# A helical minibinder against a plasmid maintenance system killer protein

The target was the plasmid maintenance system killer protein from Spirosomataceae.

Target sequence: MIIEFDNDDLYNYYLGSFKGKPKFPMAVQNQFRKVVSLFQTASSFSEIKKINSLRIHPLKRDLMGYYSARINDQYRLIFELKSEENGDEVLEIIIIEDLTDYH

Starting binder sequence: MSMRELIELAIEAVEAMRKADSVAEREAIAERYIAALEARFASLQQRGLFPNQAEAQYKLKTLKYLLRRYARRGDIKRVLKRLERLRREQ

Backbone model:
């Protein structure tokens, strides 16, 4: 799937080029990169929903199209799923929004 | 290097579409440049000039998406931001 970032810090963490005070342990950063790379490689959103360890679920409140995926017991990846027409097909786009502490 | 050439061609496409007077005209320009991107990609691929074929295919897919998105929506700031990110990644 196509990956976009609405969070510049997370984009730089993904590239391994973040400069500044670290906000996340290295293990969390490594797992974040692994999960985003997995989303990029997957052909559809339904493929990643089948991965039980990610515990993908929609956010219940205000935001249609927003989802959570598990990074570890403490951190969740928040992203939006959009669909865009591209000629004769529909593309699924993942927009990376936030990496947040979950409790 | 080789992917940078394709990214520059995509930036040229956005500049050409920016001068268009309608969505239909932008879409025609986008499809012309997408065909040129695909032809150039195929030539570079045949010459073995991409270090990582899967990454190159993903980037081509992204460039085509960005041109079609701009043609339909006219959201130049978002599309240029993504194109600049791709250029820096090279």
């Amino acid at each position: 799937m196509i990956i976009e970032f609405d969070n510049d810090d997370l984009y730089n963490y993904y590239l391994g080029s973040f400069k500044g005070k670290p906000k996340f342990p290295m293990a969390v950063q490594n797992q974040f990169r692994k999960v985003v790379s997995l989303f990029q490689t997957a052909s559809s959103f339904s493929e990643i929903k089948k991965i039980n360890s990610l515990r993908i679920h929609p956010l219940k409140r205000d935001l249609m199209g927003y989802y959570s995926a598990r990074i570890n017991d403490q951190y969740r990846l928040i992203f939006e799923l959009k669909s865009e027409e591209n000629g004769d097909e529909v593309l699924e786009i993942i927009i990376i929004e936030d990496l947040t502490d979950y409790h | 290097m080789s992917m940078r050439e394709l990214i520059e061609l995509a930036i040229e496409a956005v500049e050409a579409m920016r001068k268009a007077d309608s969505v239909a005209e932008r879409e025609a320009i986008a499809e012309r440049y997408i065909a040129a991107l695909e032809a150039r990609f195929a030539s570079l691929q045949q010459r073995g000039l991409f270090p990582n074929q899967a990454e190159a295919q993903y980037k081509l897919k992204t460039l085509k998406y960005l041109l079609r998105r701009y043609a339909r929506r006219g959201d130049i700031k978002r599309v240029l931001k993504r194109l600049e990110r791709l250029r820096r990644e090279q």

All structures and outcomes described here came from model predictions, and none was measured by experiment.

## Contacts along helices 3 and 4

With Ala54→Ser applied, predicted binding to the target was about the same. Neither side chain made a steady contact from this position in binder helix 3. A hydrogen bond appeared elsewhere, from binder Arg88 to target Asn12, without evident benefit, and the starting design remained the running best.

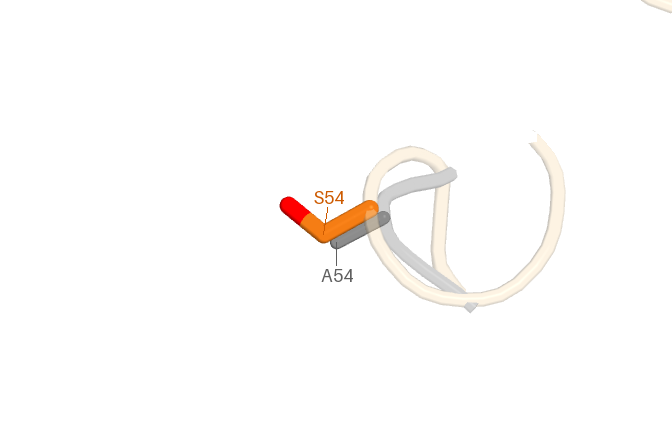
Ala54→Ser, with no target residue near enough to draw; close-ups show the old side chain in gray, the new one in orange and target residues in blue. These views use one predicted model apiece and draw its polar contacts as dashes; the text goes by what most predictions agree on, which may be fewer bonds.

For this binder, Arg78→Ile + Glu89→Phe was predicted to hinder binding severely. In helix 4, Arg78 had formed salt bridges with target Glu4 and Asp6, while Glu89 had hydrogen-bonded to target Tyr11 and rested against Leu15. Neither hydrophobic replacement could supply those polar interactions. The mutant could not be placed reliably on the target, and the two mutations' effects could not be separated.

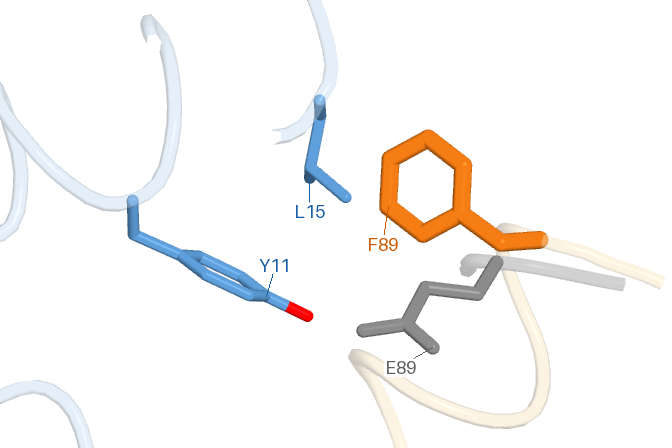
Glu89→Phe with target Tyr11 and Leu15.

When the binder carried Arg72→Phe + Arg85→Tyr, its predicted affinity fell steeply. Arg72, in helix 3, had donated a hydrogen bond to the backbone of target Glu85. Binder Arg85, in helix 4, had paired with target Asp8, hydrogen-bonded to the Phe5 backbone, and engaged Tyr11 through packing and a backbone hydrogen bond. No dependable binding mode emerged, perhaps because aromatic rings lack arginine's charge and flexible reach.

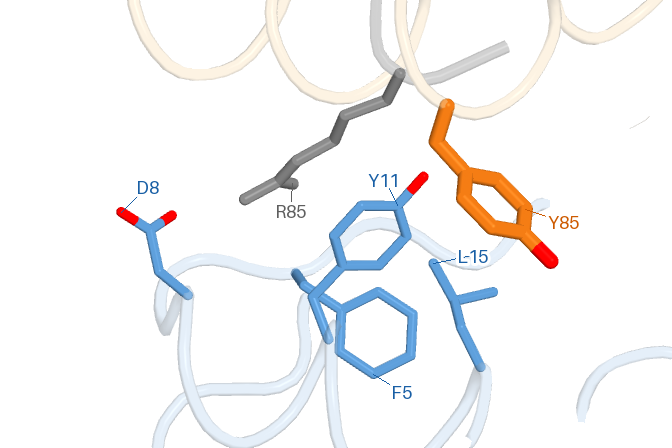
Arg85→Tyr with target Phe5, Asp8, Tyr11 and Leu15.

With Tyr58→Pro applied, modelled binding was greatly reduced. The tyrosine had lain against target Ile2 and Gln40 and hydrogen-bonded to the Ile3 backbone. Proline removed the ring and, lacking an amide hydrogen, may also have distorted helix 3. The mutant's position on the target was uncertain.

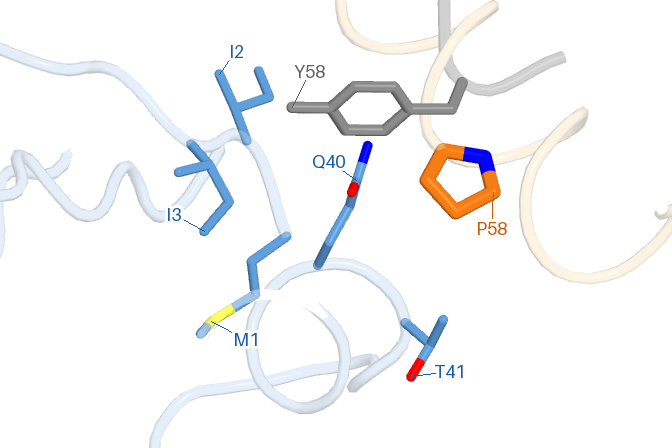
Tyr58→Pro with target Met1, Ile2, Ile3, Gln40 and Thr41.

For this binder, Glu55→Met was predicted to help binding. The glutamate in helix 3 had made no lasting contact, whereas methionine packed against target Gln40. Nearby, binder Ala54 met target Thr41, and Tyr58 shifted from target Ile2 to Met1 and Ile3. This closer nonpolar fit apparently outweighed the loss of links from binder Arg68 to target Asn86 and from Arg78 to target Asp6. The mutant became the running best.

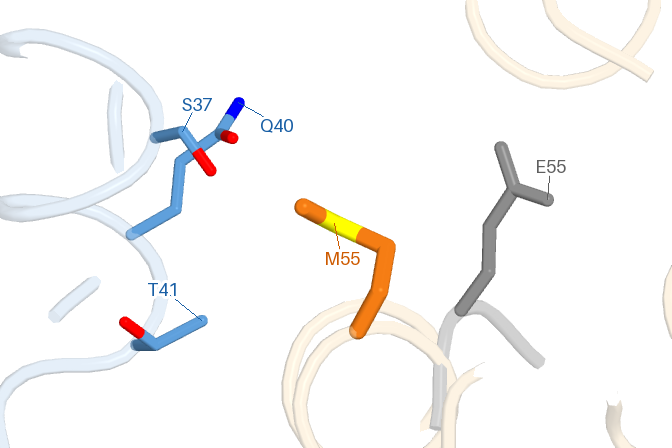
Glu55→Met with target Ser37, Gln40 and Thr41.

## Helix 4 beside the target's Asp8 and Tyr11

When the binder carried Arg85→Ala, its computed affinity dropped sharply. Alanine still touched target Tyr11 but lost the Asp8 salt bridge and the hydrogen bonds. Binder Arg82 found a hydrogen bond to target Tyr11, yet Met55 left target Gln40 and Tyr58 released the target's Ile3 backbone. Arg85 therefore seemed to steady the whole interface.

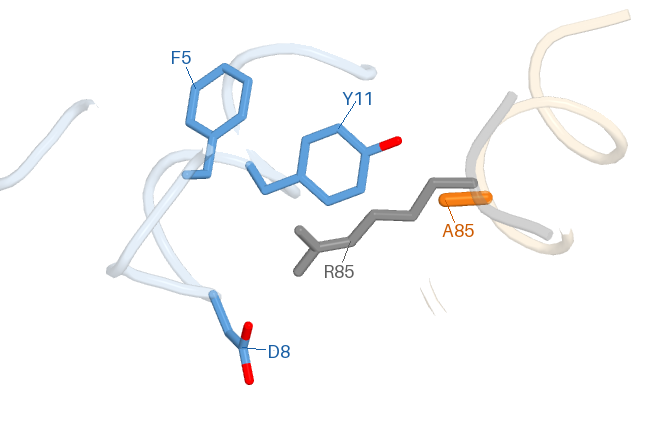
Arg85→Ala with target Phe5, Asp8 and Tyr11.

With Arg85→Val applied, predicted binding was much weaker, and no credible complex was obtained. Valine offered more nonpolar surface than alanine, but its short, uncharged side chain could not replace arginine's bonds to target Asp8 and the Phe5 backbone.

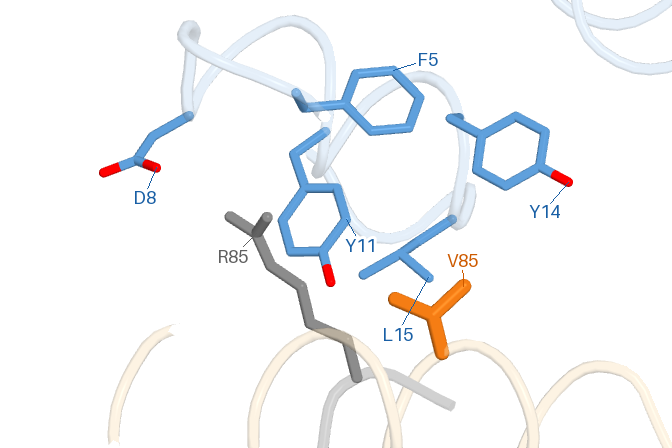
Arg85→Val with target Phe5, Asp8, Tyr11, Tyr14 and Leu15.

For this binder, Glu89→Met was expected to hinder binding badly. Glu89, at the end of helix 4, had hydrogen-bonded to target Tyr11, and without it the binder had no well-defined placement. Methionine is similar in length but a poor hydrogen-bond acceptor, which suggested that the carboxylate mattered here.

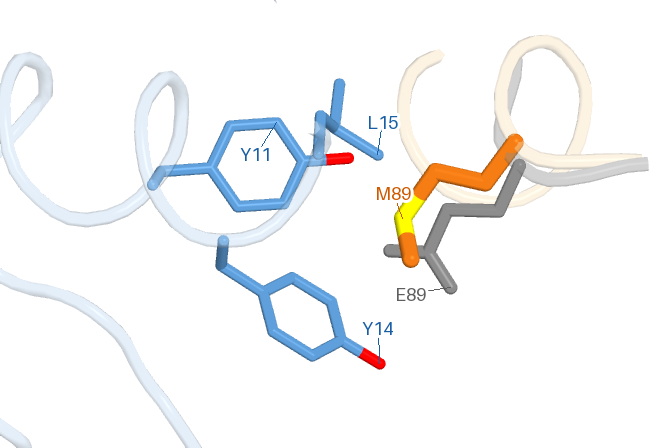
Glu89→Met, overlaid on the earlier design's pose, with target Tyr11, Tyr14 and Leu15.

## Helix 3 across the target's strands

When the binder carried Tyr58→Ile + Tyr65→Val, its predicted affinity fell a long way. Tyr58 had covered target Met1, Ile3 and Gln40 and bonded to the Ile3 backbone; isoleucine only grazed Ile2 and Gln40. Tyr65 had covered target Ile2, Leu91 and Ile93 and hydrogen-bonded to Glu4 and Glu84; valine lay against Glu84 and Asn86 instead. Binder Ala54, Lys61 and Arg73 also lost contacts, despite new polar links from Arg68 and Arg69. The smaller side chains probably left the hydrophobic surface poorly covered, though neither was tested alone.

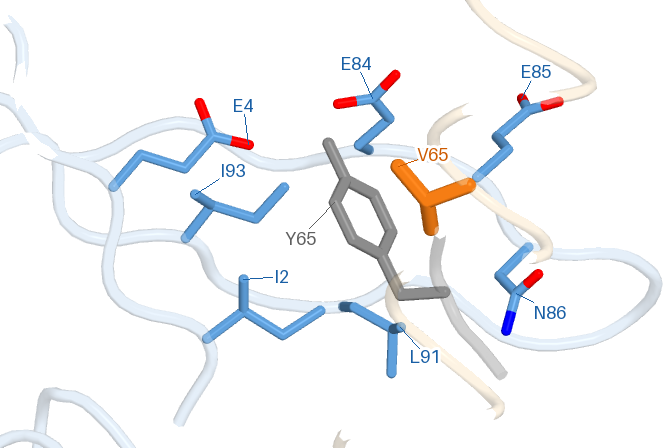
Tyr65→Val with target Ile2, Glu4, Glu84, Glu85, Asn86, Leu91 and Ile93.

With Lys61→Val applied, modelled binding was severely reduced, leaving the binder's placement unresolved. Lysine had packed against target Ile2, presumably using its long hydrocarbon stem. Valine may have been too short to reach, and its branched shape is also less suited to a helix.

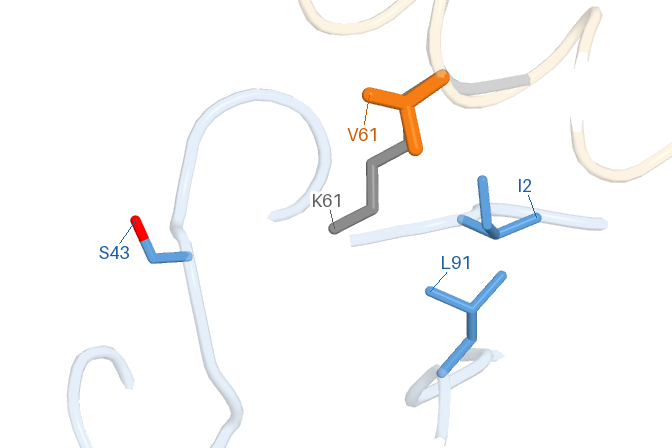
Lys61→Val, superimposed on the earlier design's pose, with target Ile2, Ser43 and Leu91.

## Around the target's Glu4, Asp8 and Tyr11

For this binder, Arg85→Phe was predicted to hinder binding strongly. A ring might have packed against target Tyr11, but it could not bond to Asp8 or the Phe5 backbone as arginine had. No trustworthy arrangement was found, so bulk alone seemed insufficient.

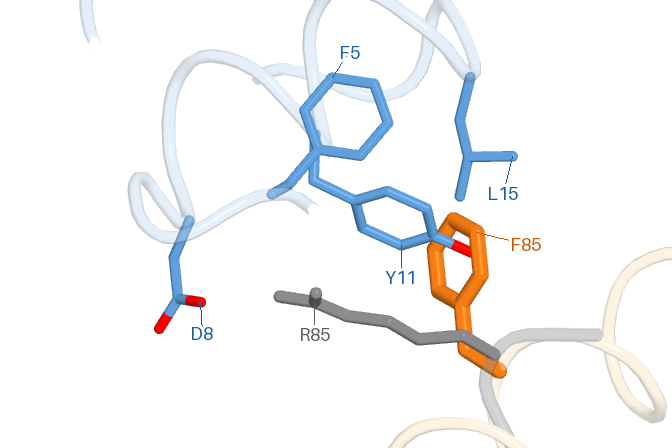
Arg85→Phe, laid onto the earlier design's pose, with target Phe5, Asp8, Tyr11 and Leu15.

When the binder carried Ile11→Phe + Arg82→Leu, its predicted affinity rose. Position 11, in helix 1, made no steady target contact before or after. In helix 4, Arg82 had hydrogen-bonded to the target's Ile3 backbone, whereas leucine merely brushed Glu4. Binder Arg78 regained target Asp6 and bonded to the Phe5 backbone, Arg69 switched from target Glu84 to Glu4, and Tyr65 lost its hydrogen bond to target Glu84. Removing one of several crowded positive charges may have let the others settle, although Phe11 could also have contributed. Both mutations entered the running best.

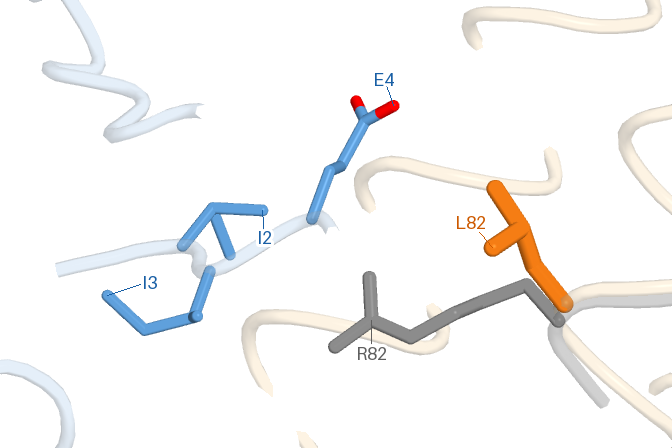
Arg82→Leu with target Ile2, Ile3 and Glu4.

With Thr62→Arg + Arg69→Lys applied, computed binding was greatly diminished. In helix 3, Arg62 packed against target Ile2, which threonine had scarcely reached, and Lys69 preserved the salt bridge to target Glu4. Binder Tyr65 and Arg72 gained contacts with target Glu84, but Lys61, Tyr58 and Ala54 lost target Ile2, Met1 and Thr41, respectively. The larger Arg62 may have displaced its neighbors, though its effect was not isolated.

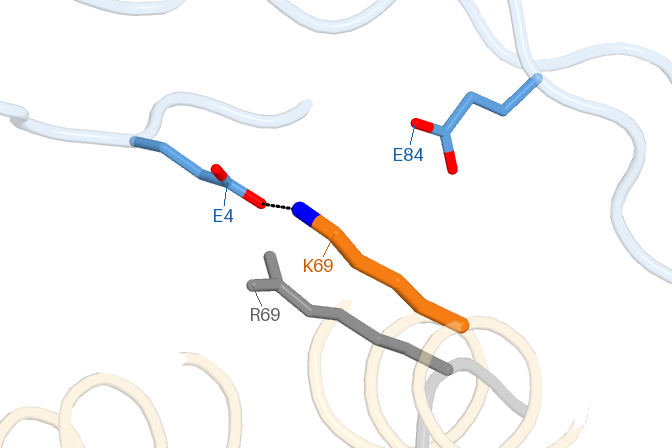
Arg69→Lys with target Glu4 and Glu84.

For this binder, Arg88→Gln + Glu89→Arg was predicted to hinder binding heavily, and no convincing complex formed. Arg88 had only skimmed target Tyr11, Asn12, Leu15 and Ser17, while Glu89 had hydrogen-bonded to Tyr11 and packed against Leu15. Losing the carboxylate was a plausible cause, given the earlier methionine mutant, but Gln88 may have played a part.

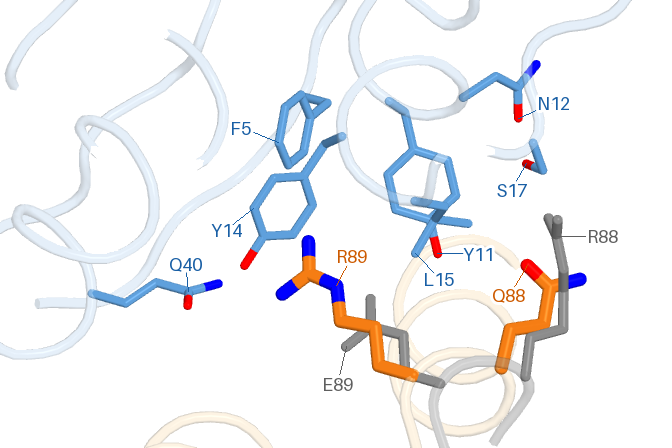
Arg88→Gln + Glu89→Arg with target Phe5, Tyr11, Asn12, Tyr14, Leu15, Ser17 and Gln40.

When the binder carried Leu82→Asn + Arg85→Thr, its expected affinity plunged and its orientation became uncertain. Leu82 had made only glancing contact with target Glu4. Threonine, though polar, lacked the length and charge with which Arg85 had held target Asp8 and Phe5. This fitted the other replacements at position 85, without excluding an effect of Asn82.

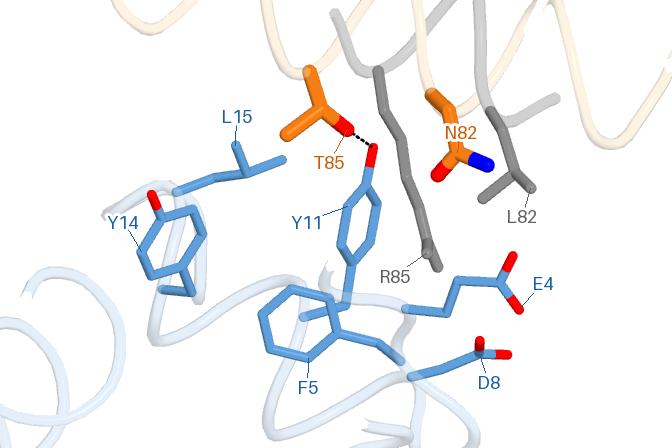
Leu82→Asn + Arg85→Thr with target Glu4, Phe5, Asp8, Tyr11, Tyr14 and Leu15.

## Behind and beside the contact surface

With Leu44→Met applied, predicted binding was roughly maintained. This exchange of similar hydrophobic residues lay in helix 2, where neither had a steady target contact. It was not carried forward.

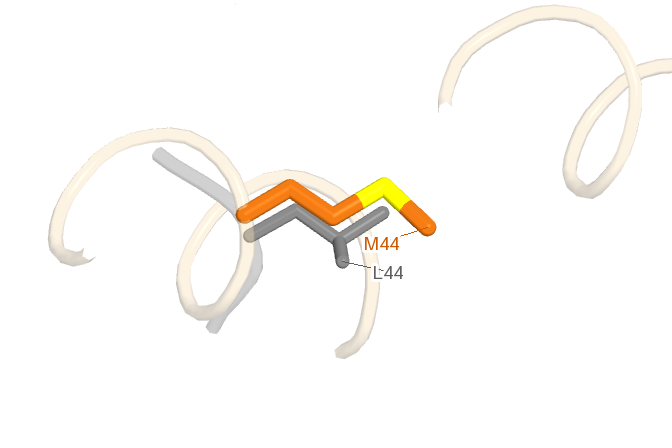
Leu44→Met, with no target residue close enough to show.

For this binder, Gln45→Glu + Lys59→Tyr was predicted to help binding. Neither position, in helices 2 and 3 respectively, touched the target steadily before or after. Binder Tyr58 even lost its hydrogen bond to the target's Ile3 backbone, and Glu89 its packing against target Leu15, so the contacts did not explain the gain. Both mutations were kept.

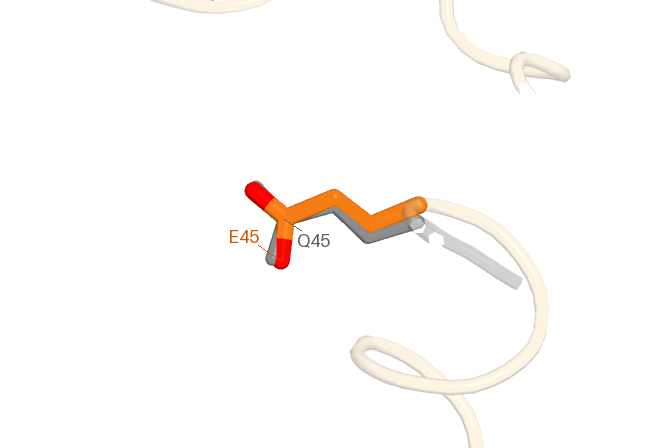
Gln45→Glu, with no target residue within drawing range.

## The interface as a whole

That mutant was the best overall, carrying Ile11→Phe + Gln45→Glu + Glu55→Met + Lys59→Tyr + Arg82→Leu. Its interface was modelled with confidence, and its predicted binding was far better than the starting design's.

Final binder sequence: MSMRELIELAFEAVEAMRKADSVAEREAIAERYIAALEARFASLEQRGLFPNQAMAQYYLKTLKYLLRRYARRGDIKRVLKLLERLRREQ

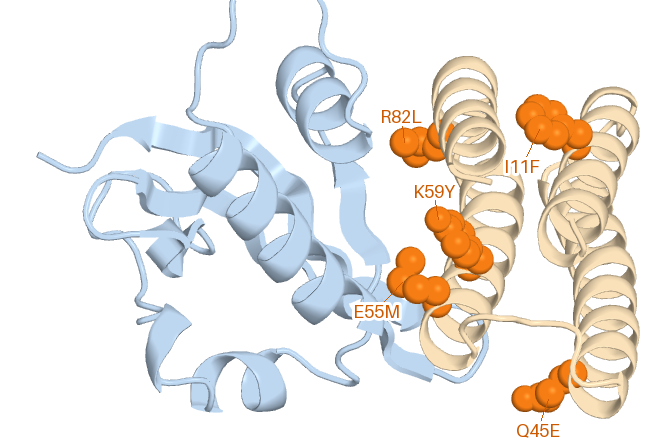
The whole final complex, with the target in pale blue, the binder in pale orange and side chains that differ from the start as orange spheres.

On binder helix 3, the predictions favored long or aromatic side chains over the target's exposed nonpolar surface: Met55 against target Gln40, Tyr58 over Met1, Ile3 and Gln40, Lys61 against Ile2, and Tyr65 over Ile2, Leu91 and Ile93 with a hydrogen bond to Glu4.

They also favored positive charges facing the target's acidic residues. Binder Arg69 and Arg78 met target Glu4, Arg78 also reached target Asp6, Arg73 met target Glu84, and Lys81 and Arg85 met target Asp8. The evidence was strongest for Arg85, where every replacement tried fared far worse. Beside it, target Tyr11 appeared to want a hydrogen-bond acceptor such as binder Glu89.

The predictions argued against proline or short branched residues at helix 3's packing positions, and against giving up Arg85 or Glu89. The changes they accepted all lay at positions that had contributed little or nothing to the starting interface.